Mutating an antibody Fv against an XRE family regulator

The target was an XRE family transcriptional regulator from Bacillales: MVRAKLRMLRKQRGITQTFISGKLGFKHPSGYSNIENGRNGLSLEHAKIISDILGVPLEELTEDAKETFLSA

The starting Fv, with each chain numbered sequentially, was: VH: QVQLQQSGAELVRPGTSVKISCKASGYTFTFFGMGWVKQRPGHGLEWIGDIFPGKGITNYNEKFKGKATLTADTSSSTAYMQLSSLTSEDSAVYFCATTQGGFIYWGQGTTLTVSS VL: DIQMTQSSSSFSVSLGDRTTITCKASEDILNLLAWFQQKPGNAPRLLISGASTLQTGVPSRFSGSGSGKDYTLSITSLQTEDVATYYCQQDLTDGYTFGGGTKLEIK

Structure prediction before any mutation:
Amino acid sequence: MVRAKLRMLRKQRGITQTFISGKLGFKHPSGYSNIENGRNGLSLEHAKIISDILGVPLEELTEDAKETFLSA
Amino acid sequence: QVQLQQSGAELVRPGTSVKISCKASGYTFTFFGMGWVKQRPGHGLEWIGDIFPGKGITNYNEKFKGKATLTADTSSSTAYMQLSSLTSEDSAVYFCATTQGGFIYWGQGTTLTVSS
Amino acid sequence: DIQMTQSSSSFSVSLGDRTTITCKASEDILNLLAWFQQKPGNAPRLLISGASTLQTGVPSRFSGSGSGKDYTLSITSLQTEDVATYYCQQDLTDGYTFGGGTKLEIK
């Protein structure tokens, strides 16, 4: 359940999980890493921040067309 | 053809600084990250940090914070790594490598020798 | 931090033999493991990503397998050009932690 597309986009840019985790307001890198590895869902609030960091549209952050973000 | 051309070998004294360059060609420099890796005999490969030239984002291995500084010049498609306060422990081969779907494209390496 | 262990630092092998190199992670890395080949004087070369996906241009005698914490690189019908040091790398967390390397030598 790794979010392979999200992971590819981050890694292509050489951006660390620690960097994104901090921007999402987590104290530790595990906050973001659990989203990327599929242990936790991806909320719309977090997706907007990640979209801005990576410079990609929100729909690029989903694994397929059927995936939806967690509700706030 | 993606190519990463690193600056030449350096022989320097302890306590000084050095700046290693990595000139990229064959791809859009600002679209992908550039990583830096240290290799010493007996210590294998160590990741130093990454830079994303498109947004100016840098990230460092904690072990190298304060030692390495990563910059990039987008007008010349060149990434730089400065190593400061050099000691004999900094003697190594240093590689730049793109982050295009893993470390697929590597520079040829720059040998740094810190001589007392 | 995730530690990557390659238990053998070197192997002596014969040409034409099947050889395996092992790599153990300190925790489950979800098959996010790469294998690199490095010959003296050269940069590392990515052989395998995602535990089992061969990179373009890598000979089919190379294969990768494993899951969880335990991974292997296999080389069938060893050739002289395969003499090198092989590194595994976890690709799950920041730091891209590498194993210590395994050097293949010809008997």

All structures and outcomes were computed rather than measured, with each mutation's effect inferred from how a predicted interface scored.

1. With heavy-chain N59V, in CDR-H2, predicted affinity fell far below that of the starting design. Asn59 had packed against target Thr16 and hydrogen-bonded to its side chain and backbone. The mutant could not be placed reliably, probably because valine's side chain cannot make those bonds.

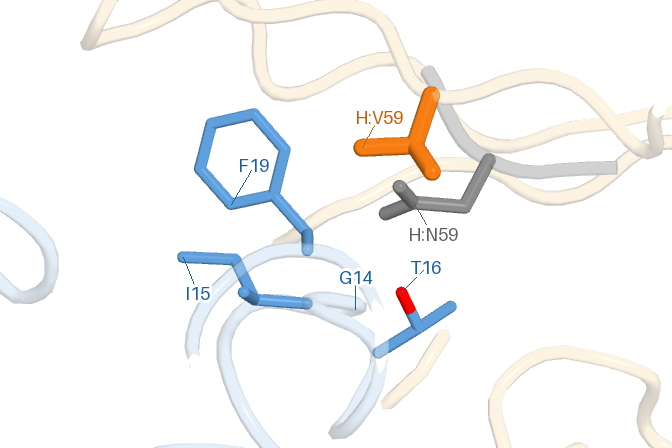
Heavy-chain N59V is shown with the old side chain gray, the new one orange, and target Gly14, Ile15, Thr16 and Phe19 blue. In every panel, a dashed line is a polar contact in that particular model; a bond that most other predictions lack is treated as absent in the text.

2. Heavy-chain F31S and D50Y, in CDR-H1 and CDR-H2, were together favored by the calculation, and the mutant became the running best. Ser31 only grazed target Gln12 and Arg13, as phenylalanine had, and Tyr50 lay against target Gly14, as aspartate had. These contacts did not explain the gain, and neither mutation could be credited alone.

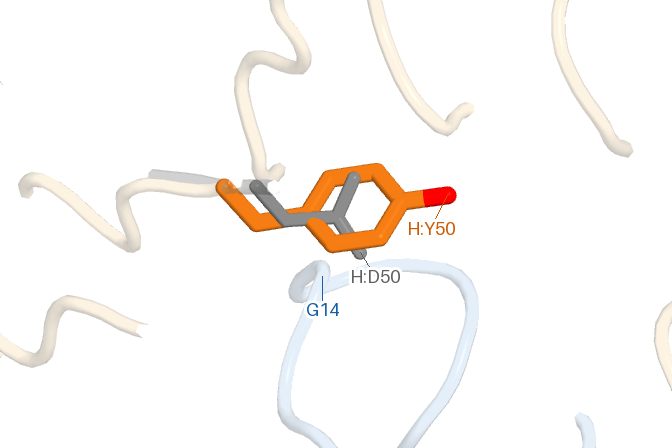
Heavy-chain D50Y is shown beside target Gly14.

3. The mutant with heavy-chain G33Q and light-chain L32Y was predicted to bind much more weakly than the running best. Gly33, in CDR-H1, had shared a backbone-to-backbone hydrogen bond with target Gln12, while Leu32, in CDR-L1, had rested on target Arg7. No dependable complex emerged. So close a backbone approach may leave little room for a side chain at position 33.

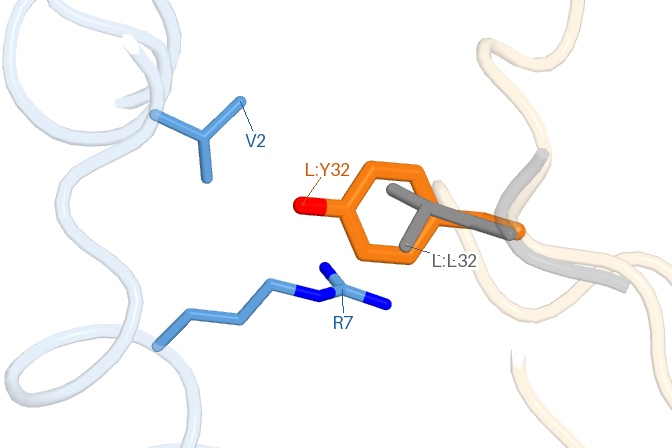
Light-chain L32Y is overlaid on the earlier pose, near target Val2 and Arg7.

4. Heavy-chain G33N with light-chain L32P was far inferior to the running best by the score. The same contacts with target Gln12 and Arg7 were at stake, and the binding mode became uncertain. Asparagine may have crowded the interface, or proline may have distorted CDR-L1.

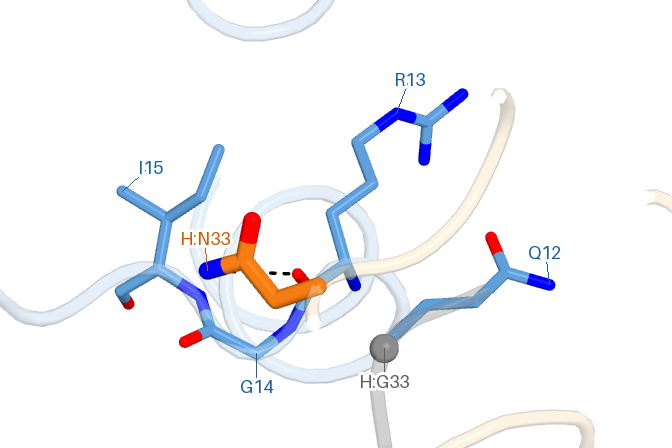
Heavy-chain G33N is shown with target Gln12 through Ile15.

5. Light-chain L92K and D94A, both in CDR-L3, were strongly disfavored as a pair. The Leu92 backbone had hydrogen-bonded to target Gln17. Asp94 had packed against target Thr16 and Gln17 and bonded to the backbones of Gln17 and Thr18 and the Thr18 side chain. Alanine cannot supply that network, which may explain why the mutant found no clear orientation.

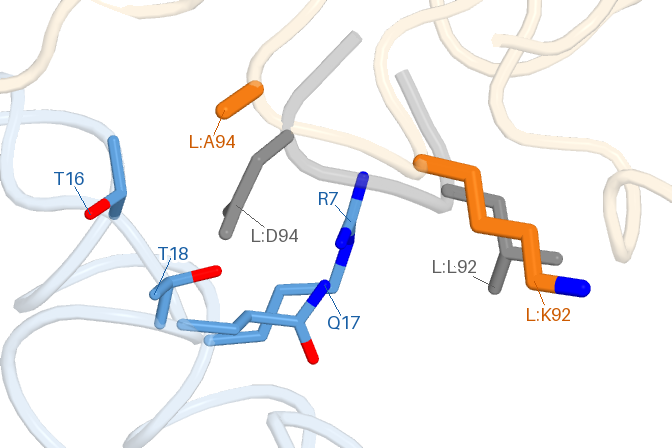
Light-chain L92K and D94A are overlaid on the earlier pose, with target Arg7 and Thr16 through Thr18.

6. When heavy-chain I51M was combined with light-chain D94R, predicted affinity fell steeply. Ile51, in CDR-H2, had only brushed target Arg13, so the likelier cause was replacing Asp94, a short hydrogen-bond acceptor, with a long cation. The model was too uncertain to show new contacts.

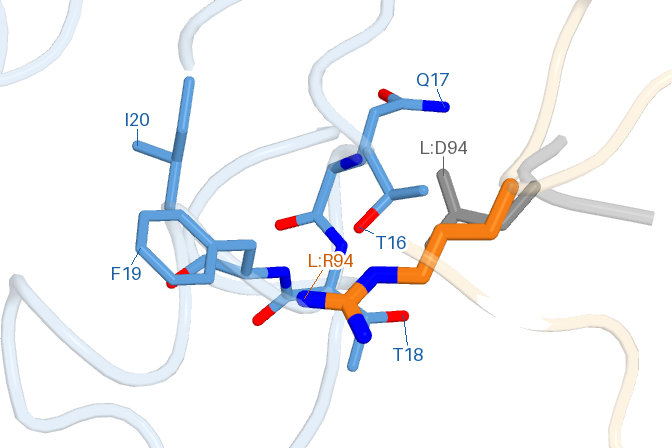
Light-chain D94R is superimposed on the earlier pose, beside target Thr16 through Ile20.

7. Heavy-chain F52L plus light-chain D94I scored far below the running best. Phe52, in CDR-H2, had lain against target Arg13 and Ile15. Both its ring and the Asp94 carboxylate were removed, and either loss could account for the lack of a credible complex.

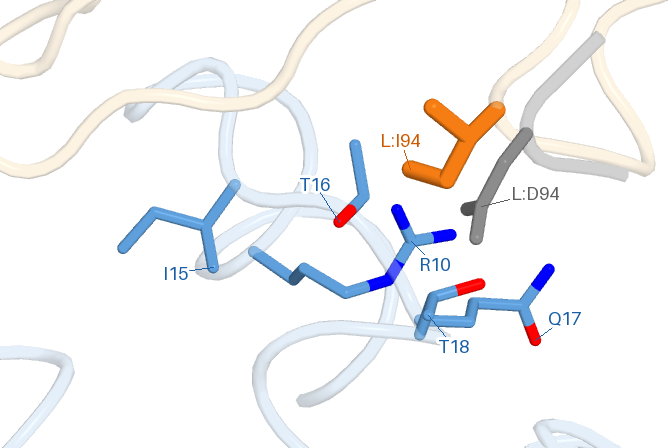
Light-chain D94I is laid onto the earlier pose, near target Arg10 and Ile15 through Thr18.

8. The calculation strongly disfavored light-chain D91H with T93I, both in CDR-L3. Asp91 had formed salt bridges with target Arg7 and Lys11, whereas His91 only packed against and hydrogen-bonded to Lys11. Position 93 stayed peripheral. The pose shifted, and light-chain Asp94 lost its packing on target Thr16 and Gln17 and its bond to the Gln17 backbone. Losing the charge at 91 may thus have unsettled the whole loop.

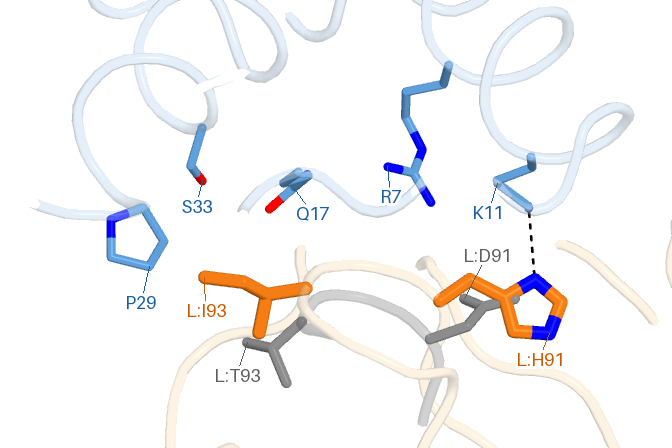
Light-chain D91H and T93I are shown with target Arg7, Lys11, Gln17, Pro29 and Ser33.

9. Heavy-chain G33R and N59Y gave a mutant predicted to bind far more weakly. Gly33 had bonded to target Gln12, and Asn59 had bonded to target Thr16 while packing against it and Phe19. Bulk at either site could have disrupted these bonds, though the new geometry was unresolved.

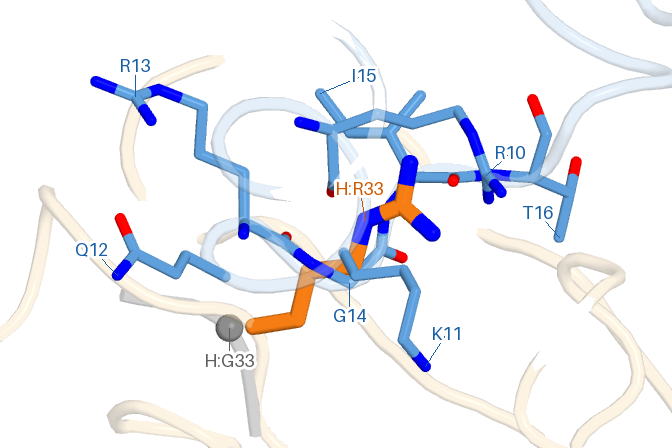
Heavy-chain G33R is overlaid on the earlier pose, against target Arg10 through Thr16.

10. For heavy-chain G33V with light-chain D91Q, predicted affinity fell sharply. No trustworthy placement was found. Valine added a branched side chain next to the backbone bond with target Gln12, and glutamine removed the charge that had paired with target Arg7 and Lys11. Either could have been responsible.

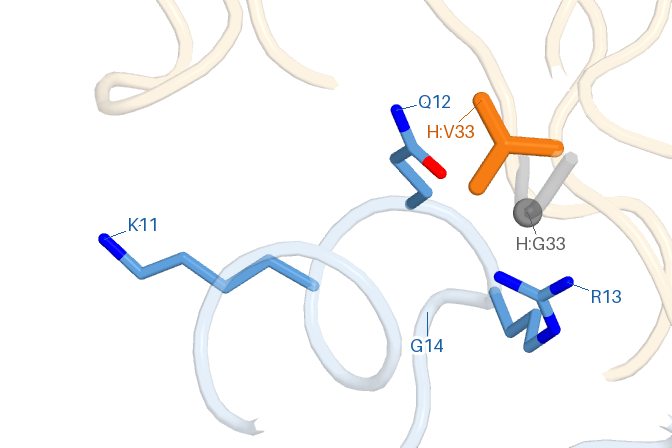
Heavy-chain G33V is shown near target Lys11 through Gly14.

11. Heavy-chain F52I alone was far inferior by the score. The packing against target Arg13 and Ile15 gave way to an ill-defined complex. Together with the earlier leucine mutant, this suggested that the site needed the reach or flat face of a ring, beyond mere hydrophobicity.

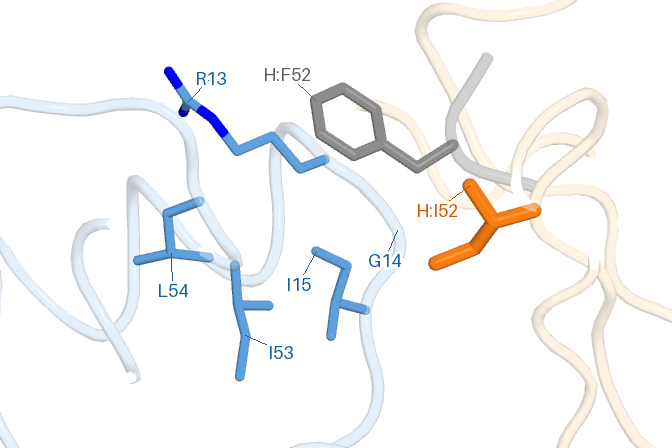
Heavy-chain F52I is shown among target Arg13, Gly14, Ile15, Ile53 and Leu54.

12. The heavy-chain reversion Y50D, paired with T99L in CDR-H3, left predicted affinity about level, and neither was kept. Position 50 still lay against target Gly14. Leu99 packed on target Gln12 but lacked threonine's contact with Gly14 and its bonds to the Lys11 and Gln12 backbones. Heavy-chain Asn59 gained a bond to the target Thr16 backbone, perhaps compensating.

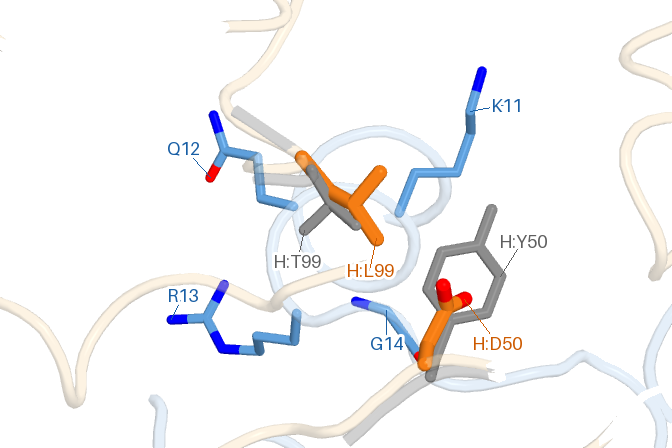
Heavy-chain Y50D and T99L are shown with target Lys11 through Gly14.

13. Heavy-chain I57F, in CDR-H2, roughly tied with the running best and was not carried forward. Phenylalanine preserved the packing against target Ile15 and Phe19 and also reached Ile53. This hydrophobic patch apparently accepted a larger residue without rewarding it.

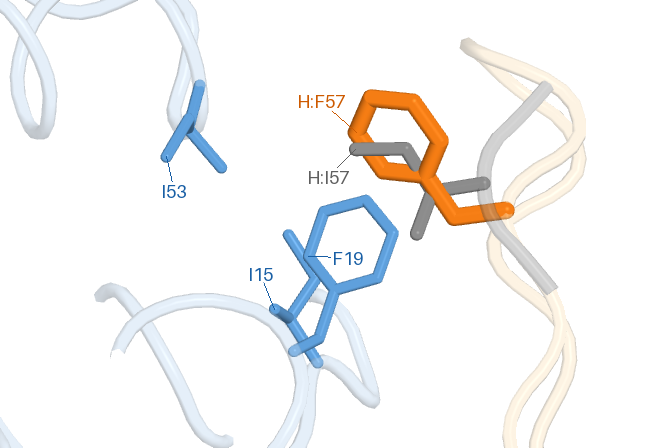
Heavy-chain I57F is shown with target Ile15, Phe19 and Ile53.

14. Heavy-chain I57E was heavily disfavored by the calculation. Glutamate still touched target Phe19 but lost Ile15. Since both isoleucine and phenylalanine were accepted, the likely cost was placing a charge against a nonpolar surface.

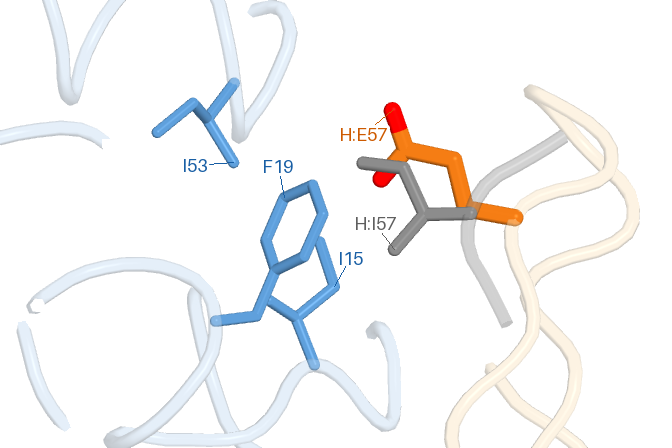
Heavy-chain I57E is shown beside target Ile15, Phe19 and Ile53.

15. With heavy-chain T99N and light-chain L30E, predicted affinity rose, and both entered the running best. In CDR-L1, Leu30 had lacked a steady contact, but Glu30 formed a salt bridge with target Arg7. Asn99 gave up threonine's hydrogen bonds and only skimmed target Lys11 and Gln12. Light-chain Asp91 lost its bonds to Arg7 while its backbone gained one to Lys11, and heavy-chain Lys55 gained a salt bridge with target Asp52. The rearranged charge pairs may explain the gain, although neither mutation was tested alone.

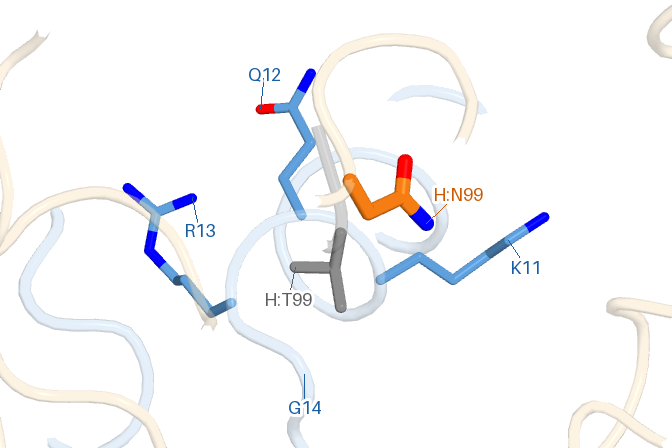
Heavy-chain T99N is shown with target Lys11 through Gly14.

16. The mutant carrying heavy-chain N99K and light-chain Y96K was predicted to bind much more weakly than the new running best. Asn99 had lightly touched target Lys11 and Gln12, and Tyr96, in CDR-L3, target Arg10 and Lys11. Added lysines may have been repelled by this basic stretch, but no reliable structure showed where they lay.

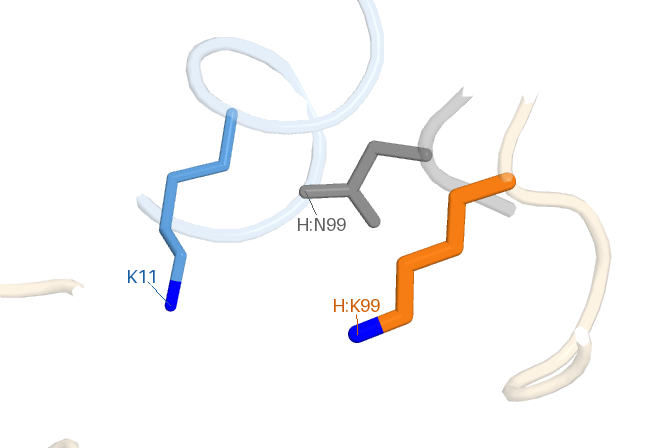
Heavy-chain N99K is superimposed on the earlier pose, beside target Lys11.

17. Light-chain D91L with Y96R was far inferior by the score. Leucine could not keep the salt bridge from Asp91 to target Lys11, and arginine put positive charge at a position bordering target Arg10 and Lys11. The complex was poorly determined, plausibly through charge mismatch.

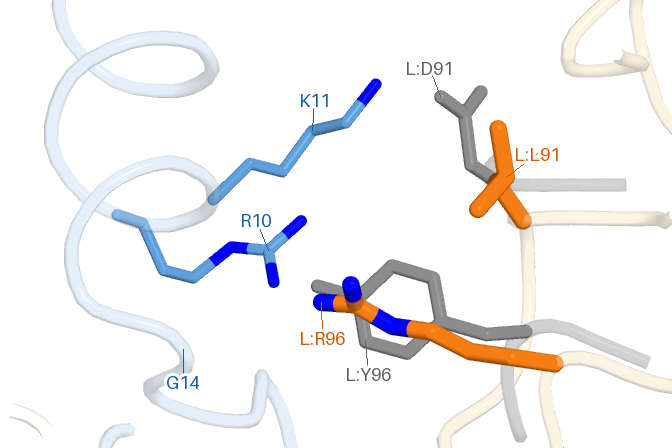
Light-chain D91L and Y96R are laid onto the earlier pose, near target Arg10, Lys11 and Gly14.

18. The light-chain G95F mutant was predicted to bind more tightly and became the running best. Gly95, in CDR-L3, had made no lasting contact, whereas Phe95 packed against target Thr16. Heavy-chain Asn59 gained a bond to that threonine's backbone, while light-chain Leu32 lost its packing on target Arg7. The ring probably filled unused space beside Thr16.

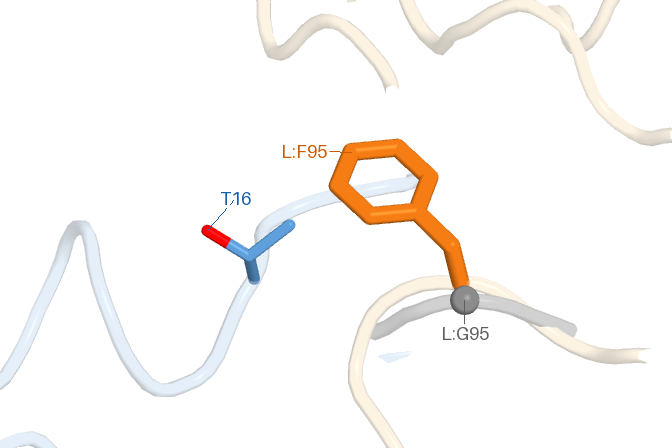
Light-chain G95F is shown beside target Thr16.

The overall best design carried heavy-chain F31S, D50Y and T99N with light-chain L30E and G95F, and was predicted to bind far more tightly than the start: VH: QVQLQQSGAELVRPGTSVKISCKASGYTFTSFGMGWVKQRPGHGLEWIGYIFPGKGITNYNEKFKGKATLTADTSSSTAYMQLSSLTSEDSAVYFCATNQGGFIYWGQGTTLTVSS VL: DIQMTQSSSSFSVSLGDRTTITCKASEDIENLLAWFQQKPGNAPRLLISGASTLQTGVPSRFSGSGSGKDYTLSITSLQTEDVATYYCQQDLTDFYTFGGGTKLEIK

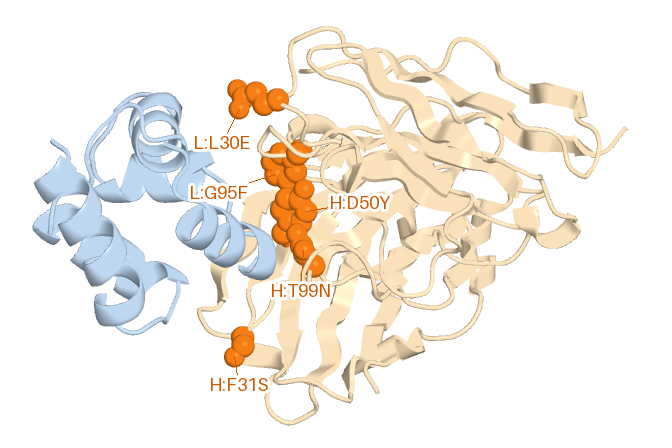
The final complex is shown with the target pale blue, the binder pale orange, and side chains that differ from the start as orange spheres.

In this confidently modelled complex, the binder mainly gripped target Lys11 through Phe19. On the heavy chain, the predictions favored an aromatic Phe52 against target Arg13, Ile15 and Leu54, a hydrophobic residue at 57 against Ile15 and Phe19, and Asn59 bonding to Thr16. They also favored keeping Gly33 beside target Gln12, although it was only ever mutated alongside another residue. Lys55 paired with target Asp52, and positions 31, 50 and 99 allowed some variety.

On the light chain, the predictions favored Phe95 against target Thr16 and, on the evidence of double mutants, Asp91 facing target Lys11 and Asp94 bonding to target Gln17 and Thr18. The role of Glu30 was less certain, since its salt bridge was not among the final contacts. The calculations argued against removing those aspartates, adding positive charge near target Arg10 and Lys11, or giving the heavy chain bulk at 33, an aliphatic residue at 52 or an acid at 57.